# Mutating a minibinder against ribonuclease P protein component 4

The target is ribonuclease P protein component 4 from Methanomicrobiaceae.

Target sequence: MAKRNDRSKQRSLAEERINRLFELAREHSGEDGSFSATCIKHARVLAMKYRIRIKKPYSRYFCRNCNSYLIPGRNAKTRIYRNRVIVTCETCGAIRRYPLPERKNTTEIPKNNAGNVMPKSNAE

Starting binder: PERRELIDELFTKANELASKLKKSTKEAFKEKLKKVKKKVKENPDSDKLDEIYDIMLELAVAIRKAAR

This is the structural model for those sequences.
């Protein structure tokens, strides 16, 4: 059970580290997939340690089997089937299915007026 | 224990990449990698290991940049 201030502060630091790690994974995914995977592996360890849920958008941009940062059209195949987004990791073959983003997300801004910090892909 | 393994994995990848650099740059980065890894041995506390990981990560990023 977390102590009051120390645990809350540690969790906040872990969230910042997770965000940094996913930013690095995205930046280096086309150049060094192995480095990107190491970043994602560490982000997941931090998330488990501090019980942080990795939320959209990052939750959909890594392969949970091989930790590759997923770039549609490059190392990931994306298709829509029966109201779901289906993402296949071409590095290891793992498949994940996500609901379509039509639902209001608690963490994702609606597509129409979303900032561009980390859009839910540009769907193009 | 998992944190140490992640640091070791990152060290290994960064050290391999550093070996591809020119001699003078290679030696400087390898010495920095050694110092960070020594800090892992000196700091058994998992919270400090998170900080050490951040240092190793930024060093790995710098090595990747130098290797371009």
């Amino acid at each position: 059970m977390a102590k009051r201030n120390d645990r809350s502060k540690q969790r906040s630091l872990a969230e910042e580290r997770i965000n940094r790690l996913f930013e690095l994974a995205r930046e280096h995914s086309g150049e060094d997939g192995s480095f990107s995977a190491t970043c994602i592996k560490h982000a997941r360890v931090l998330a488990m340690k501090y019980r942080i849920r990795i939320k959209k958008p990052y939750s959909r941009y890594f392969c949970r089997n091989c930790n590759s940062y997923l770039i549609p059209g490059r190392n990931a195949k994306t298709r829509i089937y029966r109201n779901r987004v289906i993402v296949t990791c071409e590095t290891c073959g793992a498949i994940r299915r996500y609901p379509l983003p039509e639902r209001k997300n608690t963490t994702e801004i609606p597509k129409n007026n979303a900032g561009n910090v980390m859009p839910k892909s540009n769907a193009e | 224990p998992e944190r140490r393994e992640l640091i070791d994995e990152l060290f290994t990848k960064a050290n391999e990449l550093a070996s591809k650099l020119k001699k003078s740059t290679k030696e400087a980065f390898k010495e920095k990698l050694k110092k960070v890894k020594k800090k892992v041995k000196e700091n058994p506390d998992s919270d400090k290991l998170d900080e050490i990981y951040d240092i190793m990560l930024e060093l790995a990023v710098a090595i990747r940049k130098a290797a371009r």

All structures and binding outcomes here come from computer prediction rather than measurement.

## 1. V61S

Val61 sits in the binder's third helix and has no dependable contacts, since the starting design lacks a settled position on the target. What's the predicted verdict on V61S? Unfavorable: weaker binding.

The serine mutant is not placed with confidence either, so contacts cannot explain the drop. We keep the starting design.

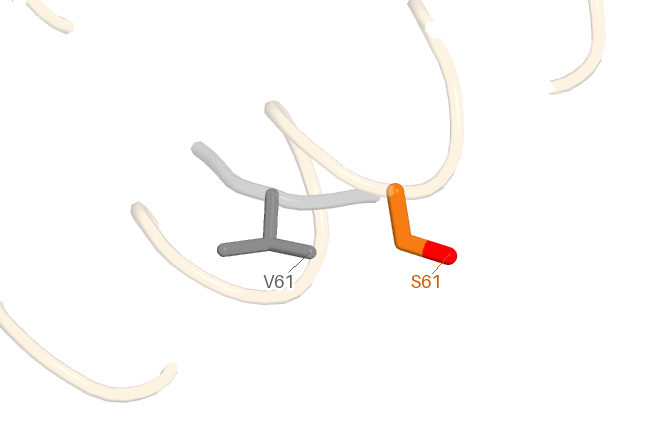
V61S, with the old binder overlaid on the new pose and no target residue near enough to draw; close-ups show old side chains in gray, new ones in orange and target residues in blue. In every panel, a dashed line is a polar contact in that particular model; the text follows the consensus of the predictions, so the two can differ.

## 2. L57I

The binder's Leu57, a turn earlier in the same helix, also has no reliable partner. Does L57I lose or gain predicted affinity relative to the running best? It loses affinity.

Isoleucine is similarly hydrophobic but branches closer to the backbone. With the docking still uncertain, we cannot tell whether that shape is responsible.

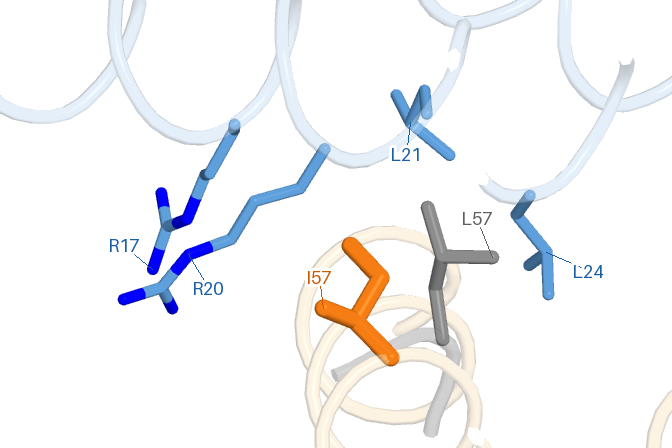
L57I, with the old binder overlaid on the new pose, beside the target's Arg17, Arg20, Leu21 and Leu24.

## 3. K13T

Lys13, in the binder's first helix, has no contacts we can trust yet. Is predicted binding gained or reduced with K13T? Reduced.

The complex remains unsettled. Threonine removes a positive charge and is less comfortable in a helix, and either change might contribute.

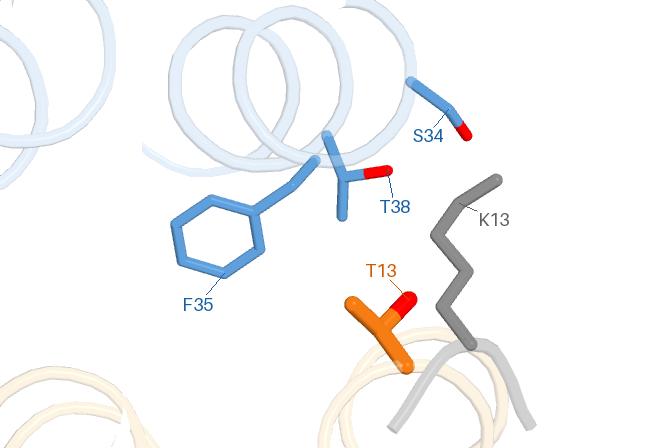
K13T with the target's Ser34, Phe35 and Thr38.

## 4. D54T

Back in the binder's third helix, Asp54 likewise has no established partner. Is the D54T mutant expected to bind worse? Yes, worse.

This mutation swaps a negative charge for a short, neutral side chain. The charge may be useful, but no reliable arrangement emerges to show why, and the starting design stays.

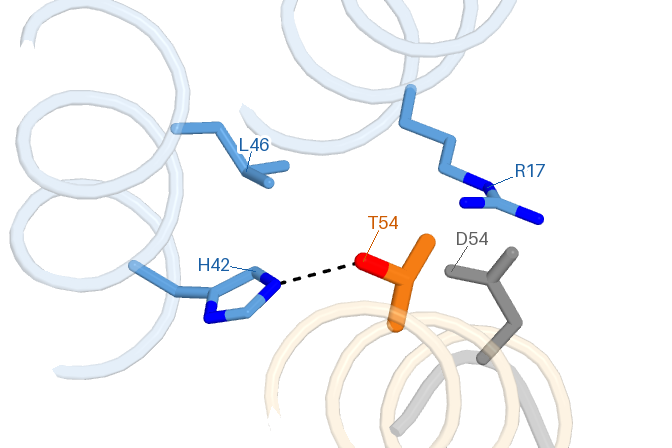
D54T with the target's Arg17, His42 and Leu46.

## 5. A60V

Ala60 offers just a methyl group from the third helix of this still unplaced binder. Does A60V weaken the modelled interaction? No, the interaction tightens.

The binder now docks in a defined way, with Val60 against the target's Phe35. Two extra methyl groups plausibly give that aromatic ring a better hydrophobic surface to rest on. A60V becomes the running best.

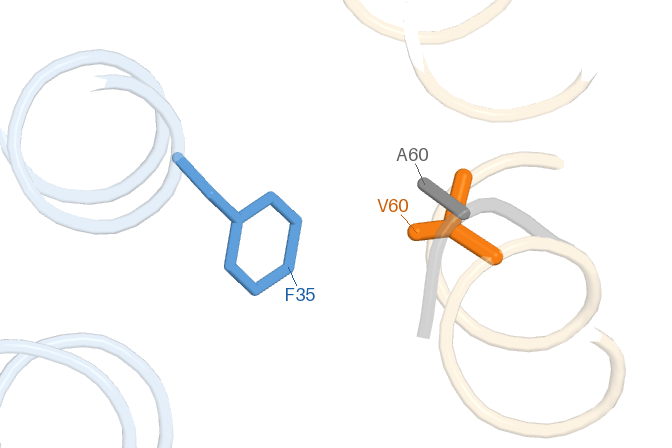
A60V with the target's Phe35.

## 6. L57E

In the running best, the binder's Leu57 nestles against the target's Leu21, Leu24 and Phe35. What's the predicted verdict on L57E? Strongly unfavorable: much weaker binding.

The model can no longer place the binder reliably. The likely cause is a charge pushed into a hydrophobic patch, where glutamate would give up water and get little in return. We keep leucine.

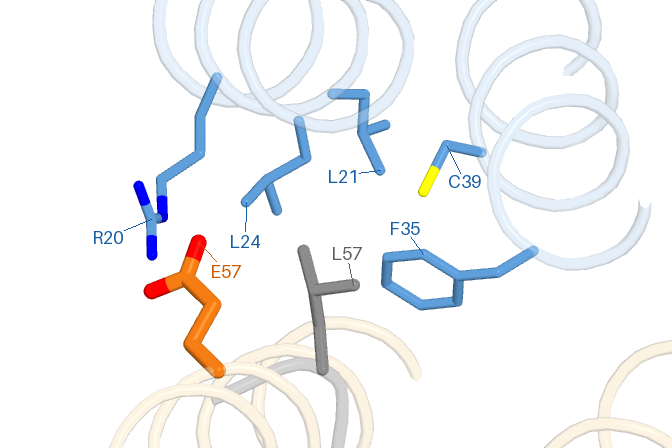
L57E, overlaid on the earlier design's pose, with the target's Arg20, Leu21, Leu24, Phe35 and Cys39.

## 7. R64Y

Arg64, late in the binder's third helix, lies against the target's His28 and Asp32 and forms a salt bridge with the latter. Does R64Y lose or gain predicted affinity? It loses affinity.

Tyrosine still touches His28 but gives up Asp32. The binder's first helix also shuffles its contacts: Glu9, for instance, moves its hydrogen bond from the target's Thr38 to His42. Losing the salt bridge is the simplest explanation, and arginine stays.

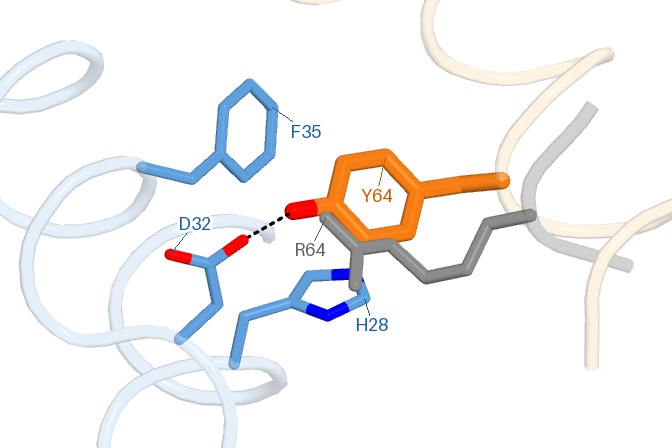
R64Y with the target's His28, Asp32 and Phe35.

## 8. E58L

The binder's Glu58, in the third helix, makes a salt bridge with the target's Arg20. Is predicted binding gained or reduced with E58L? Sharply reduced.

The docking becomes uncertain again. Leucine cannot pair with arginine's charge, which suggests that this salt bridge helps hold the helix in position. Glutamate stays.

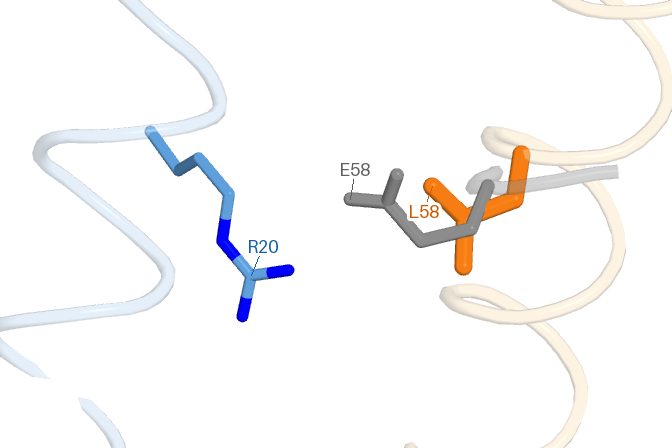
E58L with the target's Arg20.

## 9. R64E

We return to the binder's Arg64, which touches the target's His28 and pairs with Asp32. Is the R64E mutant expected to bind worse? Yes, far worse.

No dependable arrangement survives. Neutral tyrosine only removed the attraction to Asp32, whereas glutamate would replace it with repulsion. That probably explains the larger penalty, and A60V remains the running best.

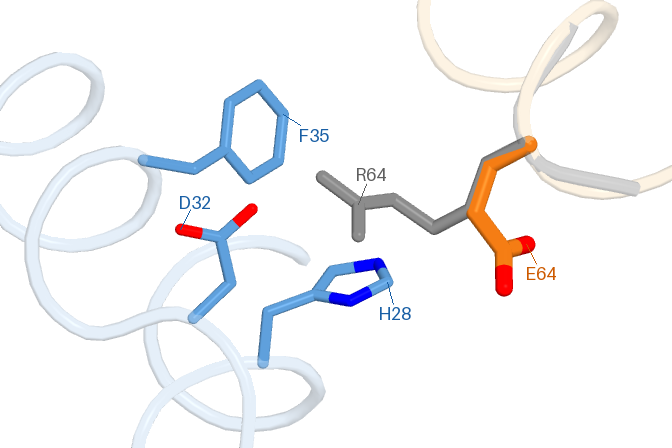
R64E, overlaid on the earlier design's pose, with the target's His28, Asp32 and Phe35.

## 10. D54E

In the docked binder, Asp54 only grazes the target's Arg17. Does D54E weaken the modelled interaction? No, it tightens a great deal.

Glu54 forms a salt bridge with Arg17, and it both rests against and hydrogen bonds to the target's His42. One extra methylene appears to bring the same charge within reach of both partners, something the short, neutral threonine could not offer.

The surrounding fit changes too. The binder's Leu57 picks up the target's Cys39, and Val61 picks up His28 and Phe35. In the binder's first helix, Arg3 moves away from the target's Val45 and the like-charged Lys49, while Leu6 leaves Lys41. D54E joins A60V in the running best.

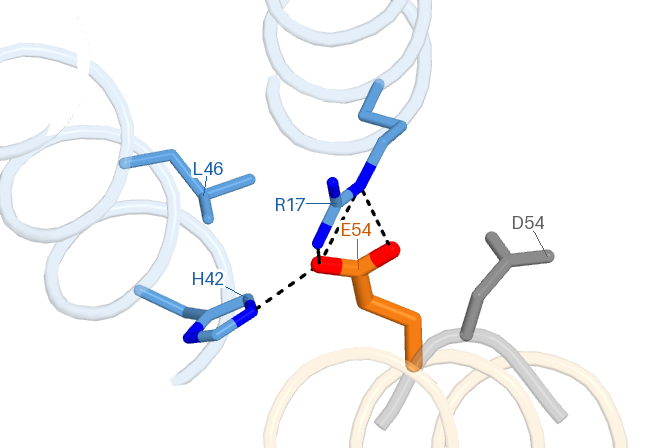
D54E with the target's Arg17, His42 and Leu46.

## 11. V61S

The binder's Val61 now sits against the target's Leu24, His28 and Phe35. What's the predicted verdict on V61S in this setting? Favorable: stronger binding.

Serine lets go of Leu24 but keeps the other two contacts and adds a hydrogen bond to His28. Nearby, the binder's Glu58 settles against the target's Leu24, and Arg64 against His28 and Glu31.

This same mutation hurt the starting design. A plausible reading is that a small hydroxyl pays off only once the rest of the helix holds it beside its partner. V61S is carried forward with A60V and D54E.

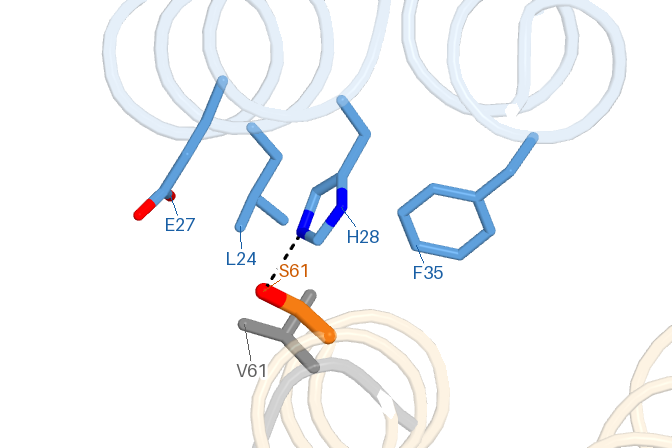
V61S with the target's Leu24, Glu27, His28 and Phe35.

## 12. E54A

The binder's Glu54 links the target's Arg17 and His42 through a salt bridge and a hydrogen bond. Does E54A lose or gain predicted affinity? It loses a great deal.

Alanine merely brushes the target's Arg17, Leu21, His42 and Leu46. The binder's Asp50 gains a backbone hydrogen bond with His42 and Leu57 reaches Leu21 and His42, while Arg64 loses the target's Glu31. The new contacts apparently cannot make up for the loss. Taken with the threonine and aspartate results, this suggests position 54 needs both charge and reach, so glutamate stays.

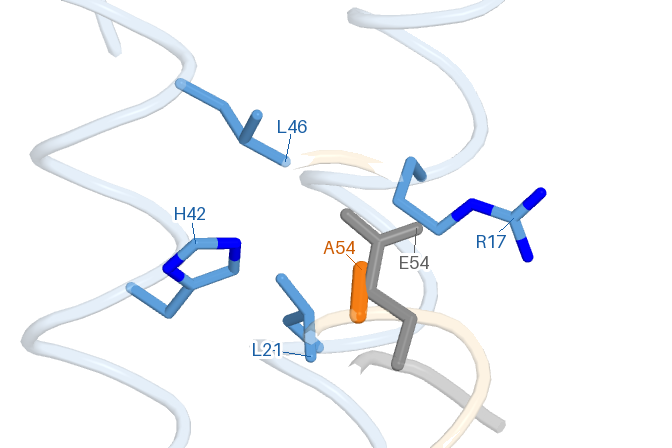
E54A with the target's Arg17, Leu21, His42 and Leu46.

## 13. E2Y

Glu2, at the start of the binder's first helix, makes no lasting contact with the target. Is predicted binding gained or reduced with E2Y? Neither; it's about the same.

Tyrosine only skims the target's Lys41, probably too lightly for its large ring to matter. The mutation is not kept.

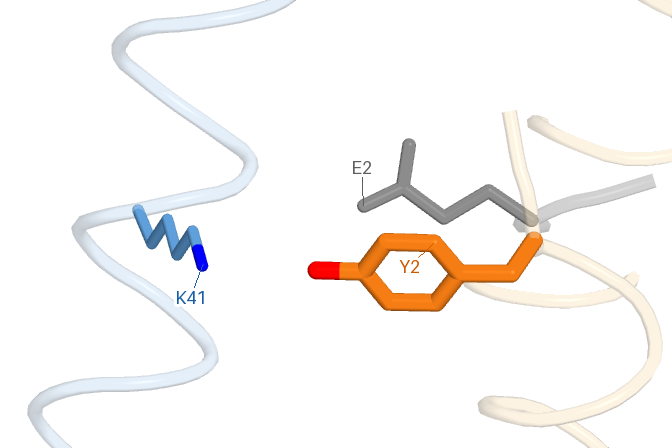
E2Y with the target's Lys41.

## 14. D45S

Asp45 lies in the loop before the binder's third helix and has no regular partner on the target. Is the D45S mutant expected to bind worse? No, about equally.

Serine does not engage the target either, so the charge here seems to matter little to the interface. The running best is unchanged.

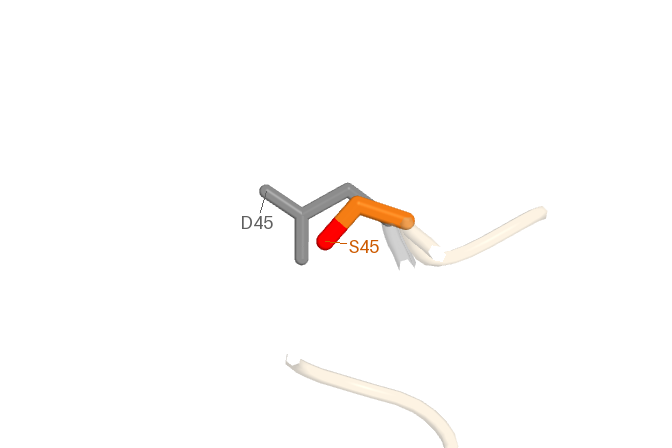
D45S, with no target residue near enough to draw.

## 15. L57I

The binder's Leu57 now rests on the target's Phe35 and Cys39. Does L57I weaken the modelled interaction this time? No, it is essentially unaffected.

Isoleucine keeps Phe35 and trades Cys39 for the target's Leu21 and His42. The binder's Leu10 gains a contact with Phe35, while Glu58 loses its contact with Leu24. A well-anchored helix seems able to accommodate either hydrophobic shape, although the same swap hurt the unplaced starting design. Leucine stays.

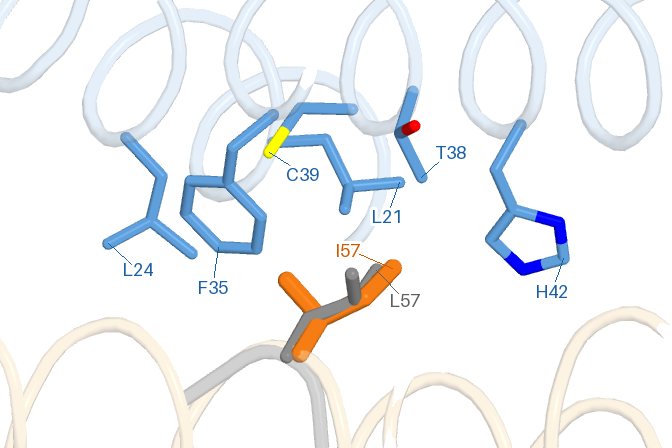
L57I with the target's Leu21, Leu24, Phe35, Thr38, Cys39 and His42.

## 16. D50E

Asp50, early in the binder's third helix, touches the target's His42 and forms a salt bridge with Lys49. What's the predicted verdict on D50E? Indifferent: no real change.

Glutamate keeps both contacts, adds a salt bridge to the target's Arg17 and touches Leu46, while the binder's Leu57 loses Cys39. The added contacts bring no clear benefit, perhaps because Glu54 already pairs with Arg17. We keep aspartate.

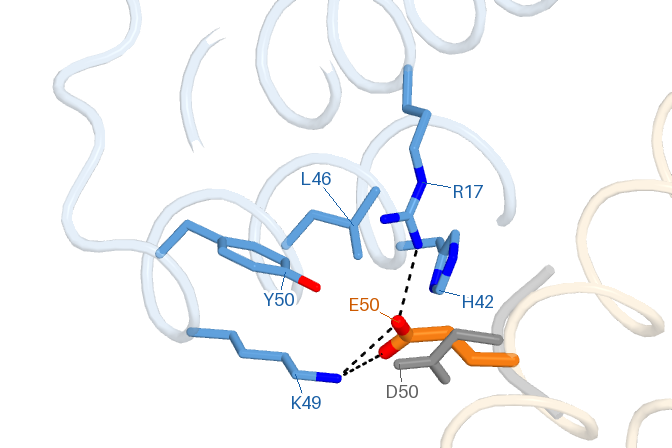
D50E with the target's Arg17, His42, Leu46, Lys49 and Tyr50.

## 17. V60P

The binder's Val60 leans on the target's Phe35 from within the third helix. Does V60P lose or gain predicted affinity? It loses heavily.

The binder no longer has a trustworthy placement. Proline lacks the backbone NH needed for helical hydrogen bonding, so it probably distorts the helix that carries most of the interface. Valine stays.

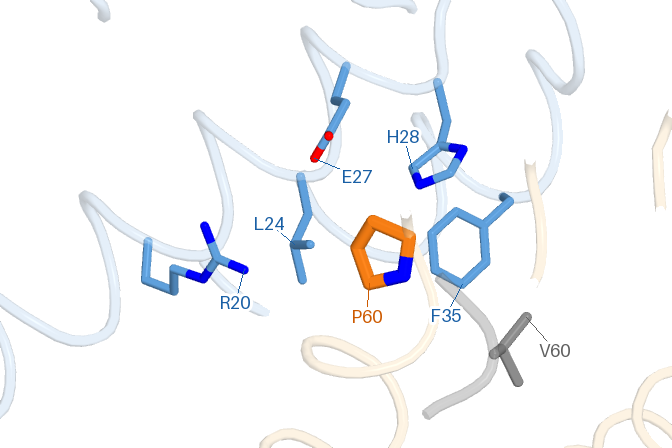
V60P, overlaid on the earlier design's pose, with the target's Arg20, Leu24, Glu27, His28 and Phe35.

## What this target wants

The best design overall carries D54E, A60V and V61S. It has a confidently modelled interface and is predicted to bind far better than the start.

Final binder: PERRELIDELFTKANELASKLKKSTKEAFKEKLKKVKKKVKENPDSDKLDEIYEIMLELVSAIRKAAR

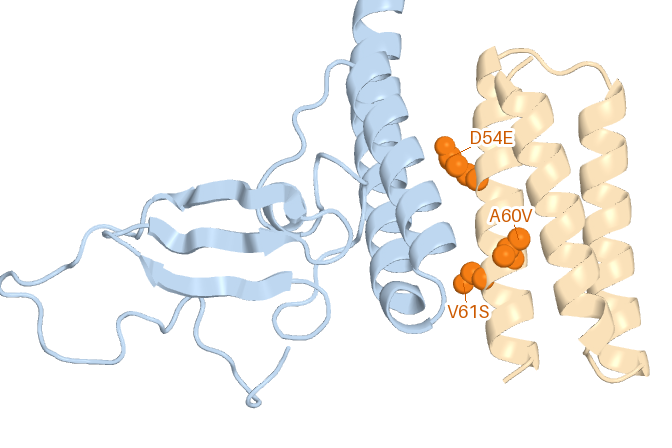
The final complex, with the target in pale blue, the binder in pale orange and side chains that differ from the start as orange spheres.

The predictions favor an unbroken third helix with a hydrophobic center. Binder position 57 suits leucine, or isoleucine once the helix is anchored, and position 60 suits valine, with both facing the target's Phe35. Serine at 61 is favored for reaching the target's His28, but only in the already docked design.

Around that center, the predictions favor complementary charges: glutamate at binder position 54 for the target's Arg17 and His42, glutamate at 58 for Arg20, and arginine at 64 for Asp32. Either acidic residue serves at 50, opposite the target's Lys49.

Other modelled salt bridges join the binder's Lys13, Asp47, Lys65 and Arg68 to the target's Asp32, Lys49, Glu27 and Glu31, respectively, and the binder's Tyr53 rests on His42. None of these was tested in the docked design. Binder positions 2 and 45 appear to matter little.

The changes to avoid, by these predictions, are a short or neutral side chain at binder position 54, a negative charge at 57, removal of the acid at 58, proline at 60, and loss or reversal of the positive charge at 64.